Engineer: The site on this Aquificota phosphoglycolate phosphatase mixes aromatic rings with charged side chains. How can a nanobody cover the rings while satisfying the charges?

The target is MKAIIFDVDGVIVDVRESYHYAIKETAEFFLGQDVPVSVVKEIKFKKAINNDWDVTYEVIKEFGGEVEYSELVEKFTEIYEKLKYREKQLLSVEFFKELKSSGVPLGIVTGRPKGDLEFVLNRFNLRDFFDVTVDEDDVVDKNLRKPHPFPLHMCMESLGADMGIYVGDNNADREMVYFYRKIYGKPMKFVHFKRVVDIEVPADFETQSEEELKSFLLGEASRNLEGERVYLP

The starting nanobody is QVQLVESGGGLVQAGGSLRLSCGASGTISRIDIMGWYRQASGKQRELVASISSSGSTLYADSVKGRFTISRDNAKNTVYLQMNSLKPEDTAVYYCKAEELRNGGEIDYWGQGTQVTVSS

The two are predicted to dock like this:
Amino acid sequence: MKAIIFDVDGVIVDVRESYHYAIKETAEFFLGQDVPVSVVKEIKFKKAINNDWDVTYEVIKEFGGEVEYSELVEKFTEIYEKLKYREKQLLSVEFFKELKSSGVPLGIVTGRPKGDLEFVLNRFNLRDFFDVTVDEDDVVDKNLRKPHPFPLHMCMESLGADMGIYVGDNNADREMVYFYRKIYGKPMKFVHFKRVVDIEVPADFETQSEEELKSFLLGEASRNLEGERVYLP
Amino acid sequence: QVQLVESGGGLVQAGGSLRLSCGASGTISRIDIMGWYRQASGKQRELVASISSSGSTLYADSVKGRFTISRDNAKNTVYLQMNSLKPEDTAVYYCKAEELRNGGEIDYWGQGTQVTVSS
Repeated sequence: MKAIIFDVDGVIVDVRESYHYAIKETAEFFLGQDVPVSVVKEIKFKKAINNDWDVTYEVIKEFGGEVEYSELVEKFTEIYEKLKYREKQLLSVEFFKELKSSGVPLGIVTGRPKGDLEFVLNRFNLRDFFDVTVDEDDVVDKNLRKPHPFPLHMCMESLGADMGIYVGDNNADREMVYFYRKIYGKPMKFVHFKRVVDIEVPADFETQSEEELKSFLLGEASRNLEGERVYLP
Repeated sequence: QVQLVESGGGLVQAGGSLRLSCGASGTISRIDIMGWYRQASGKQRELVASISSSGSTLYADSVKGRFTISRDNAKNTVYLQMNSLKPEDTAVYYCKAEELRNGGEIDYWGQGTQVTVSS
């Protein structure tokens, strides 16, 4: 059975005015100097760091600063609680309605903590479209968190799926798909939704358009249900 | 093209340590993943550890807590620190480098280095 699994940040939700600024402002607080958001993006996406607290820590370290990790997390959380209302929906309710009507199971694998995931799912009225969600808190062993493929494995097993498509926006997502195929040996396509992060990421399909993304995903769902040609890894 | 050269293999007593090195040379554009595989006599080649250019690591369950993979991106070199070695770690260890491409990967393999753990 094929499943379609989504990242949240940069795919479902535009976080350029929330998490990216939370990283910037938190780093500036501890450094006492300006940190351009362009530097934040460079460190996050070129180094494929998925956890934004870790991105913040790396930014501080690269500027020659020091911080206790627990203090960083506390300050980041305080700032993000104010910025989270700036988040905008990138994929519409109508997009998910049409995918759901195809009968293919939908999942989420995200680096968001549970509370932050629940916030956007409730705010954008998206909860009911996803058969399984795996957030950061669902992965107790921190060493198994994204880009480790274990969260993707949890999602696929919970969906009862043996092949899938992961929709992401960065190198950490592509690495997770690579490791998933290597470790768990199941077919997984990587789809690069290049809507808000404009970087080069190797992918099986890439688009900037919600409509093109929808057409591709529906085409994949239809093919497998009606007599697919099987690609073995 | 890319050539991989392993070093650091050898004979060691159980409980001992070895450090493997693998350097990439040749026309080097992008090496996204480097890693170590091993093949014991009569068995399939298996992943031991992998590391991405961002430093993300994966380990086989059989080596977690005993082996540490690391990478020097400037030198295109990957290392495997093997501690608390057991006789069942005896195998030929192969270095692998991978370039991620649209629709797949391009793989480069080293020649392998023998690791033998005596009891």

Analyst: Every structure and binding outcome here is computed, not measured. Numbering runs sequentially along each chain, without an antibody scheme, and swaps always belong to the binder. Initially, its CDR2 meets the target's Glu175 and Phe179, while CDR3 lies against the target's Arg174, Tyr178 and Pro202.

Engineer: Do Glu98Asp and Asn102Arg, both in CDR3, damage the interface?

Analyst: No, predicted binding holds, and the starting sequence remains the working design. The shorter Asp98 keeps the hydrogen bond to the target's Tyr178 but loses the salt bridge to Lys182, which binder Glu105 picks up. Arg102 trades a hydrogen bond to the target's Ala203 backbone for packing.

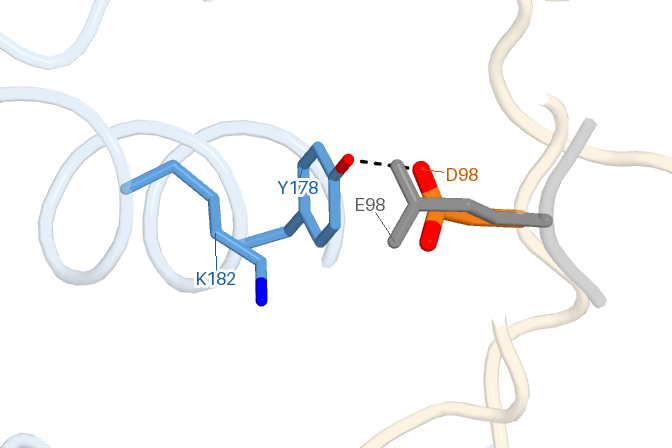
Glu98Asp near Tyr178 and Lys182, with the old side chain gray, the new one orange and target residues blue. In every panel, a dashed line is a polar contact in that particular model; only those that persist from model to model count as bonds in the text.

Engineer: Suppose CDR2 carries Ser53Lys and Ser56Gly. Is the binder poorer?

Analyst: No, it is predicted to be far better, and both swaps carry forward. Neither new residue does more than graze the target, but binder Ser52 now packs against the target's Glu175 and Phe179. Glycine's flexibility may let the loop settle, or lysine may complement the nearby acid; their effects can't be separated.

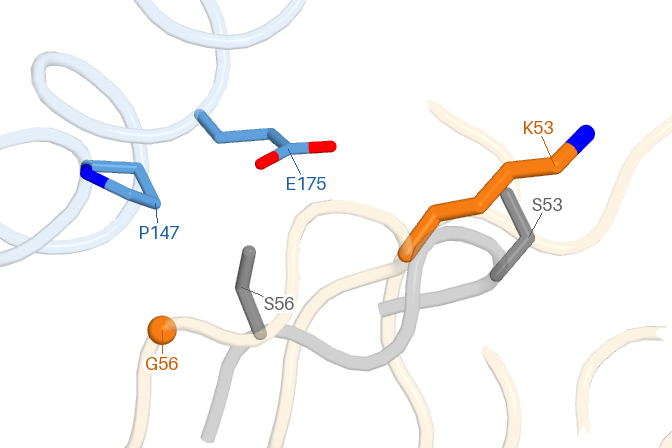
Ser56Gly and Ser53Lys near the target's Pro147 and Glu175.

Engineer: Do Lys53Arg and Leu100Phe improve or worsen binding?

Analyst: They worsen it sharply in the prediction, so both are dropped. Leu100 in CDR3 rested against the target's Arg174 and Tyr178. A rigid ring might not fit there, but the variant has no reliable placement from which to judge.

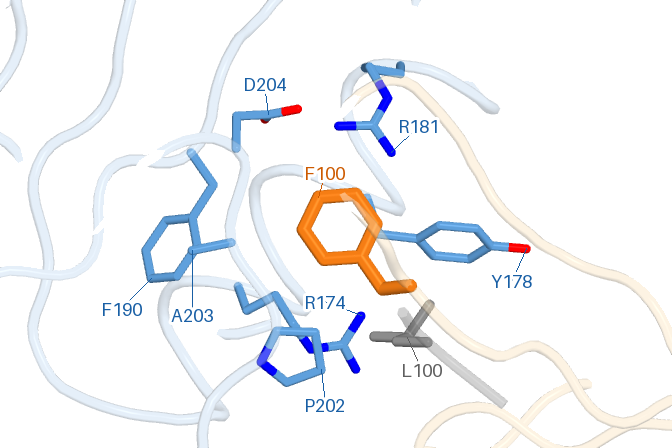
Leu100Phe among the target's Arg174, Tyr178 and Pro202.

Engineer: Do Leu58Gln and Glu98Trp harm the interface?

Analyst: Yes, binding likely suffers badly, and neither stays. Leu58 in CDR2 covers the target's His148, Pro149, Phe179 and Ile183, a largely nonpolar patch; polar glutamine loses Pro149 and Ile183. Trp98 retains the Tyr178 contacts, but two CDR3 backbone bonds to the target's Arg174 disappear while just one forms.

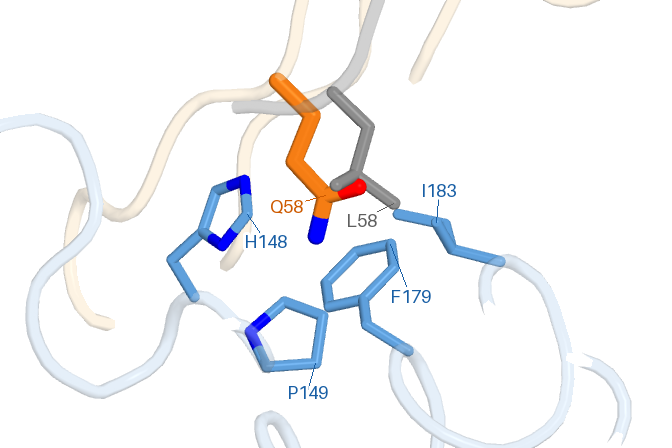
Leu58Gln beside the target's His148, Pro149, Phe179 and Ile183.

Engineer: With Arg30Lys in CDR1 and Glu98Val, would it bind less well?

Analyst: No, better by prediction, and this becomes the working design. Lys30 gives up arginine's contacts with the target's Asn171 and Pro202. Val98 still packs against the target's Tyr178, whose hydrogen bond passes to binder Lys96. A compact nonpolar group may be enough beside that ring.

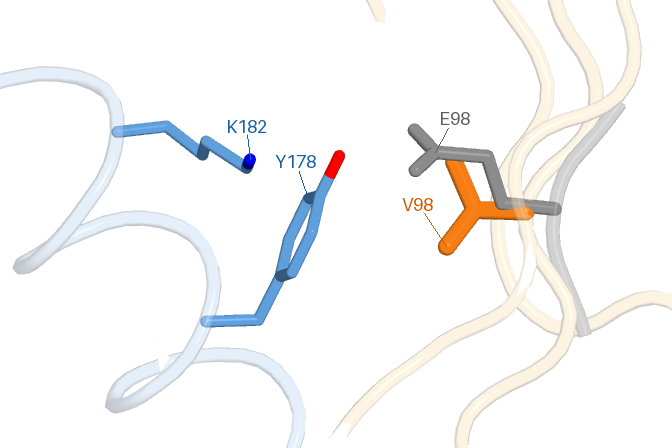
Glu98Val near the target's Tyr178 and Lys182.

Engineer: Which way do Ser54Gly and Leu58Lys move binding?

Analyst: Expected binding falls, so both are set aside. Glycine lacks the hydroxyl that bonded to the target's Glu175, and binder Ser52 loses its bond there too. Charged Lys58 retains only Phe179 from leucine's target patch.

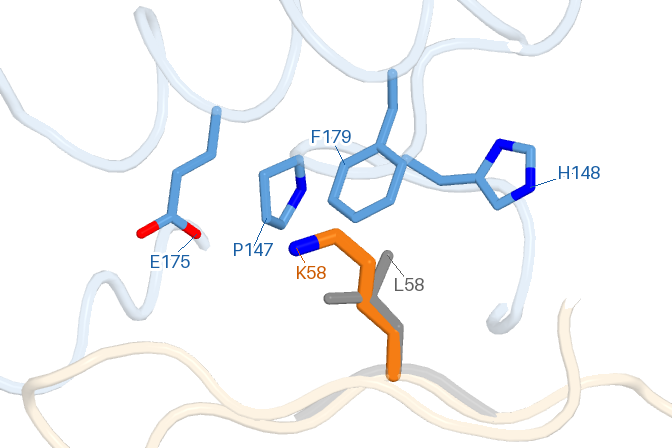
Leu58Lys near the target's His148 and Phe179, with the old binder laid onto the new pose.

Engineer: Are Asn102Leu and Gly104Thr in CDR3 damaging?

Analyst: Yes, the predicted loss is large, and both are discarded. Leu102 leans on the target's Pro202 but cannot replace asparagine's hydrogen bond to Ala203. The backbone bonds from binder positions 101 and 104 to the target's Arg174 also vanish, perhaps because branched threonine distorts the loop.

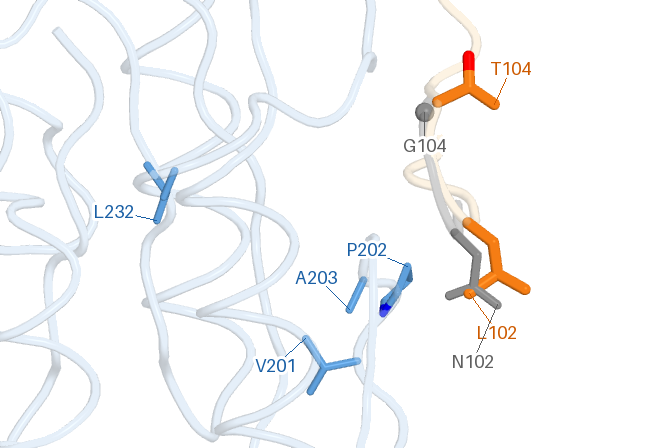
Asn102Leu and Gly104Thr near the target's Pro202 and Ala203.

Engineer: Suppose Lys53Pro and Asp107Thr are present. Does it bind more weakly?

Analyst: Yes, much more weakly in the model, so neither is kept. Both original residues, in CDR2 and CDR3, only brushed the target. Yet the binder shifts, its Ser54 losing the target's Glu175 and its Leu58 losing Ile183. Proline's constrained backbone could be responsible.

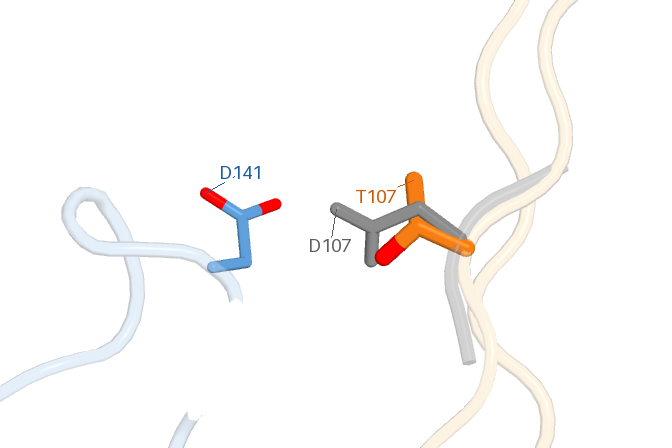
Asp107Thr and the target's Asp141, with the old binder laid onto the new pose.

Engineer: Do Ile33Val in CDR1 and Arg101Thr in CDR3 help or hurt?

Analyst: They improve predicted binding and join the working design. Val33 packs against the target's Tyr178 and Phe179, as isoleucine did. Thr101 preserves the bond to the target's Arg174, which uses the binder's backbone. Removing a positive charge near that arginine might help, but the contacts don't explain the gain.

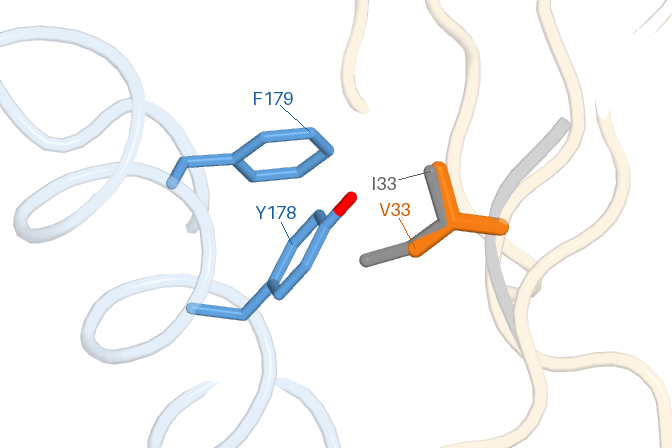
Ile33Val against the target's Tyr178 and Phe179.

Engineer: Does the interface suffer with Val33Ala and Lys53Ile?

Analyst: Yes, binding likely weakens, so the working design stands. Alanine loses the target's Tyr178 and scarcely reaches Phe179, suggesting that a lone methyl is too small. Ile53, like lysine, only skims the surface.

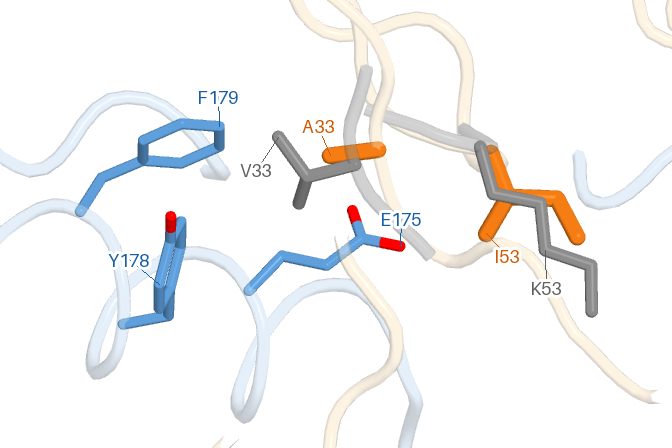
Lys53Ile and Val33Ala near the target's Glu175, Tyr178 and Phe179.

Engineer: Would Ser54Asn and Thr57Asn in CDR2 make a poorer binder?

Analyst: Yes, a far poorer one by prediction, and both are dropped. Although polar, Asn54 doesn't reproduce serine's bond to the target's Glu175. Position 57 loses its faint contacts, and neighboring Leu58 slips off the target's Pro149 and Ile183.

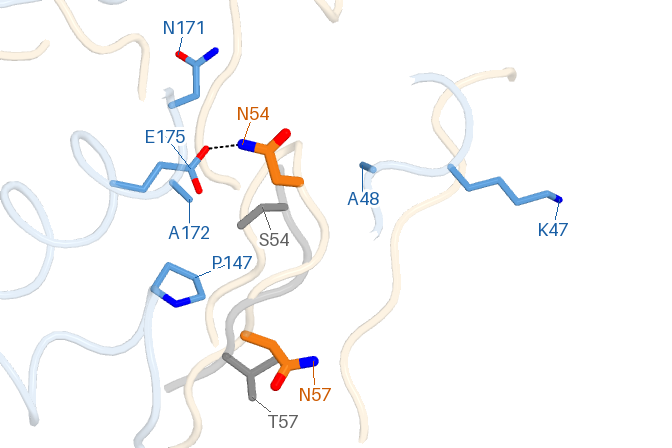
Ser54Asn and Thr57Asn near the target's Ala48, Asn171 and Glu175.

Engineer: Is binding better or worse with Thr101Phe and Asn102Leu?

Analyst: Much worse, as modelled, so neither carries forward. The hydrogen bonds these positions made to the target's Arg174 and Ala203 both go. Leu102 packs against the target's Asp204 instead, probably a poor exchange.

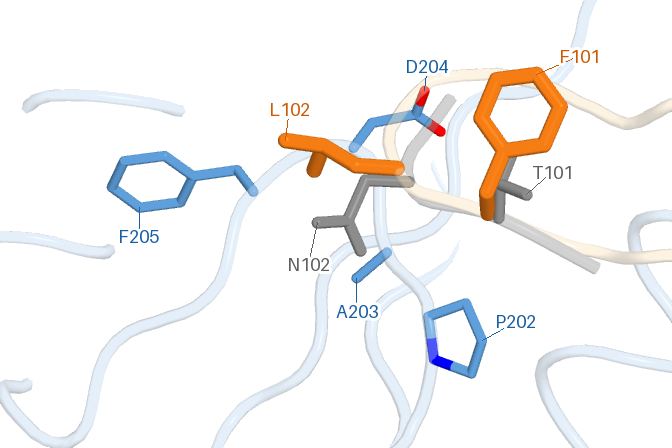
Asn102Leu and Thr101Phe near the target's Pro202, Ala203 and Asp204.

Engineer: Do Ser54Arg and Gly103Glu damage the interface?

Analyst: Yes, severely in the prediction, and both are left behind. Arginine might seem a natural partner for the target's Glu175, but it packs against Ala48 and Asn171, and serine's hydrogen bond is lost. Glu103 in CDR3 finds no lasting contact.

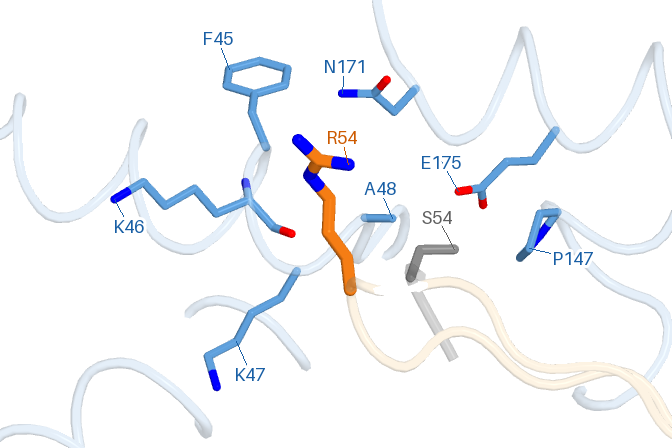
Ser54Arg among the target's Ala48, Asn171 and Glu175.

Engineer: Suppose it has Leu100Arg and Gly104Gln. Is it a weaker binder?

Analyst: Yes, it is expected to be far weaker, so the working design stays. Leu100 nestled among the target's Arg174, Glu175, Tyr178 and Pro202, and Gly104 bonded to Arg174. Added bulk and like charge could disrupt that, though no trustworthy pose emerges to show it.

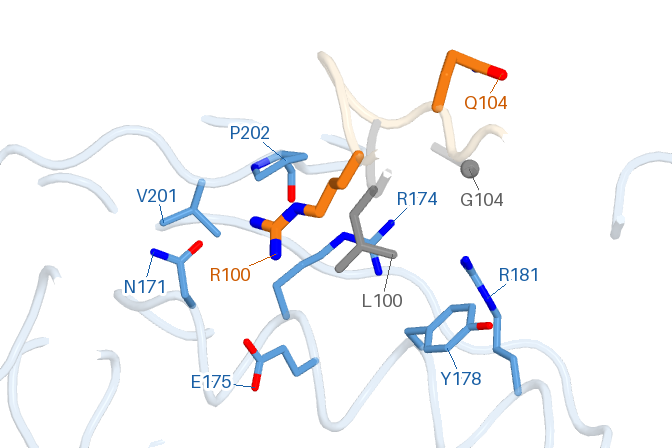
Leu100Arg and Gly104Gln near the target's Arg174 and Tyr178, with the variant laid onto the earlier design's pose.

Engineer: Do Lys53Arg and Ser54Val strengthen or weaken binding?

Analyst: They weaken predicted binding and aren't adopted. Arg53 remains peripheral. Val54 packs against the target's Ala48, Pro147 and Glu175, but has no hydroxyl to offer the carboxylate.

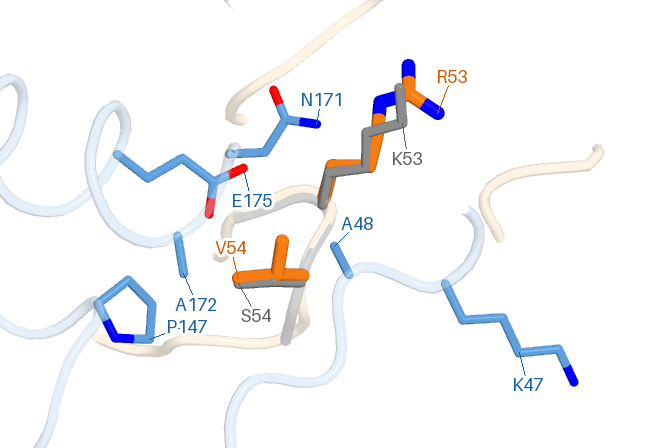
Ser54Val and Lys53Arg near the target's Ala48, Pro147 and Glu175.

Engineer: Do Lys53Leu and Gly104Ser hurt the interface?

Analyst: No, binding likely holds, and the working design is unchanged. Leu53 bonds through its backbone to the target's Glu175, so a positive charge there seems dispensable. Ser104 keeps the backbone bond to the target's Arg174 that threonine lost, suggesting room for a small side chain.

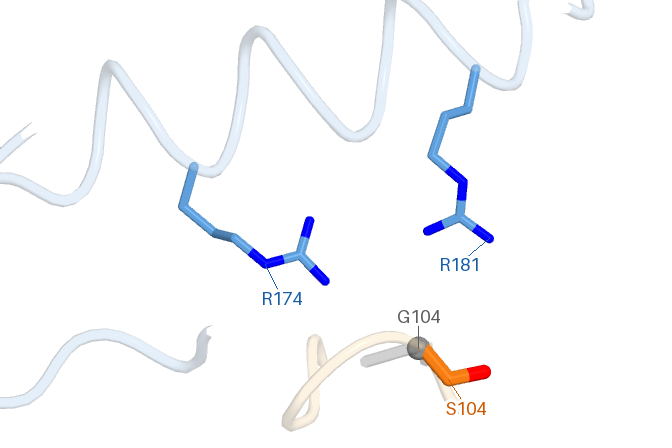
Gly104Ser near the target's Arg174 and Arg181.

Engineer: Which design comes out best overall?

Analyst: The one combining Arg30Lys, Ile33Val, Ser53Lys, Ser56Gly, Glu98Val and Arg101Thr. It is predicted to bind far better than the start, with a confidently modelled interface.

Its sequence is QVQLVESGGGLVQAGGSLRLSCGASGTISKIDVMGWYRQASGKQRELVASISKSGGTLYADSVKGRFTISRDNAKNTVYLQMNSLKPEDTAVYYCKAVELTNGGEIDYWGQGTQVTVSS

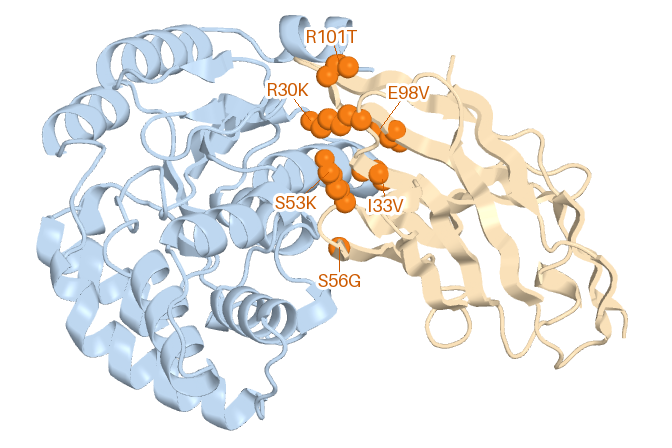
The whole final complex, with the target pale blue, the binder pale orange and side chains that differ from the start as orange spheres.

Engineer: What does this target want from a binder?

Analyst: Swaps came in pairs, so individual preferences are inferences. The predictions favor moderate nonpolar side chains over the target's Tyr178 and Phe179: valine at binder positions 33 and 98, and leucine at 58 and 100. Around these, they favor Ser52 and Ser54 bonding to the target's Glu175, Asn102 bonding to Ala203, and Glu105 pairing with Arg181 and Lys182. The backbone at binder positions 101 and 104 should reach the target's Arg174, with glycine or serine at 104.

They disfavor replacing Ser54, whose every substitute loses the hydrogen bond. Also best avoided are polar groups at 58, alanine at 33, proline at 53, leucine at 102, and extra bulk at 100 or 104.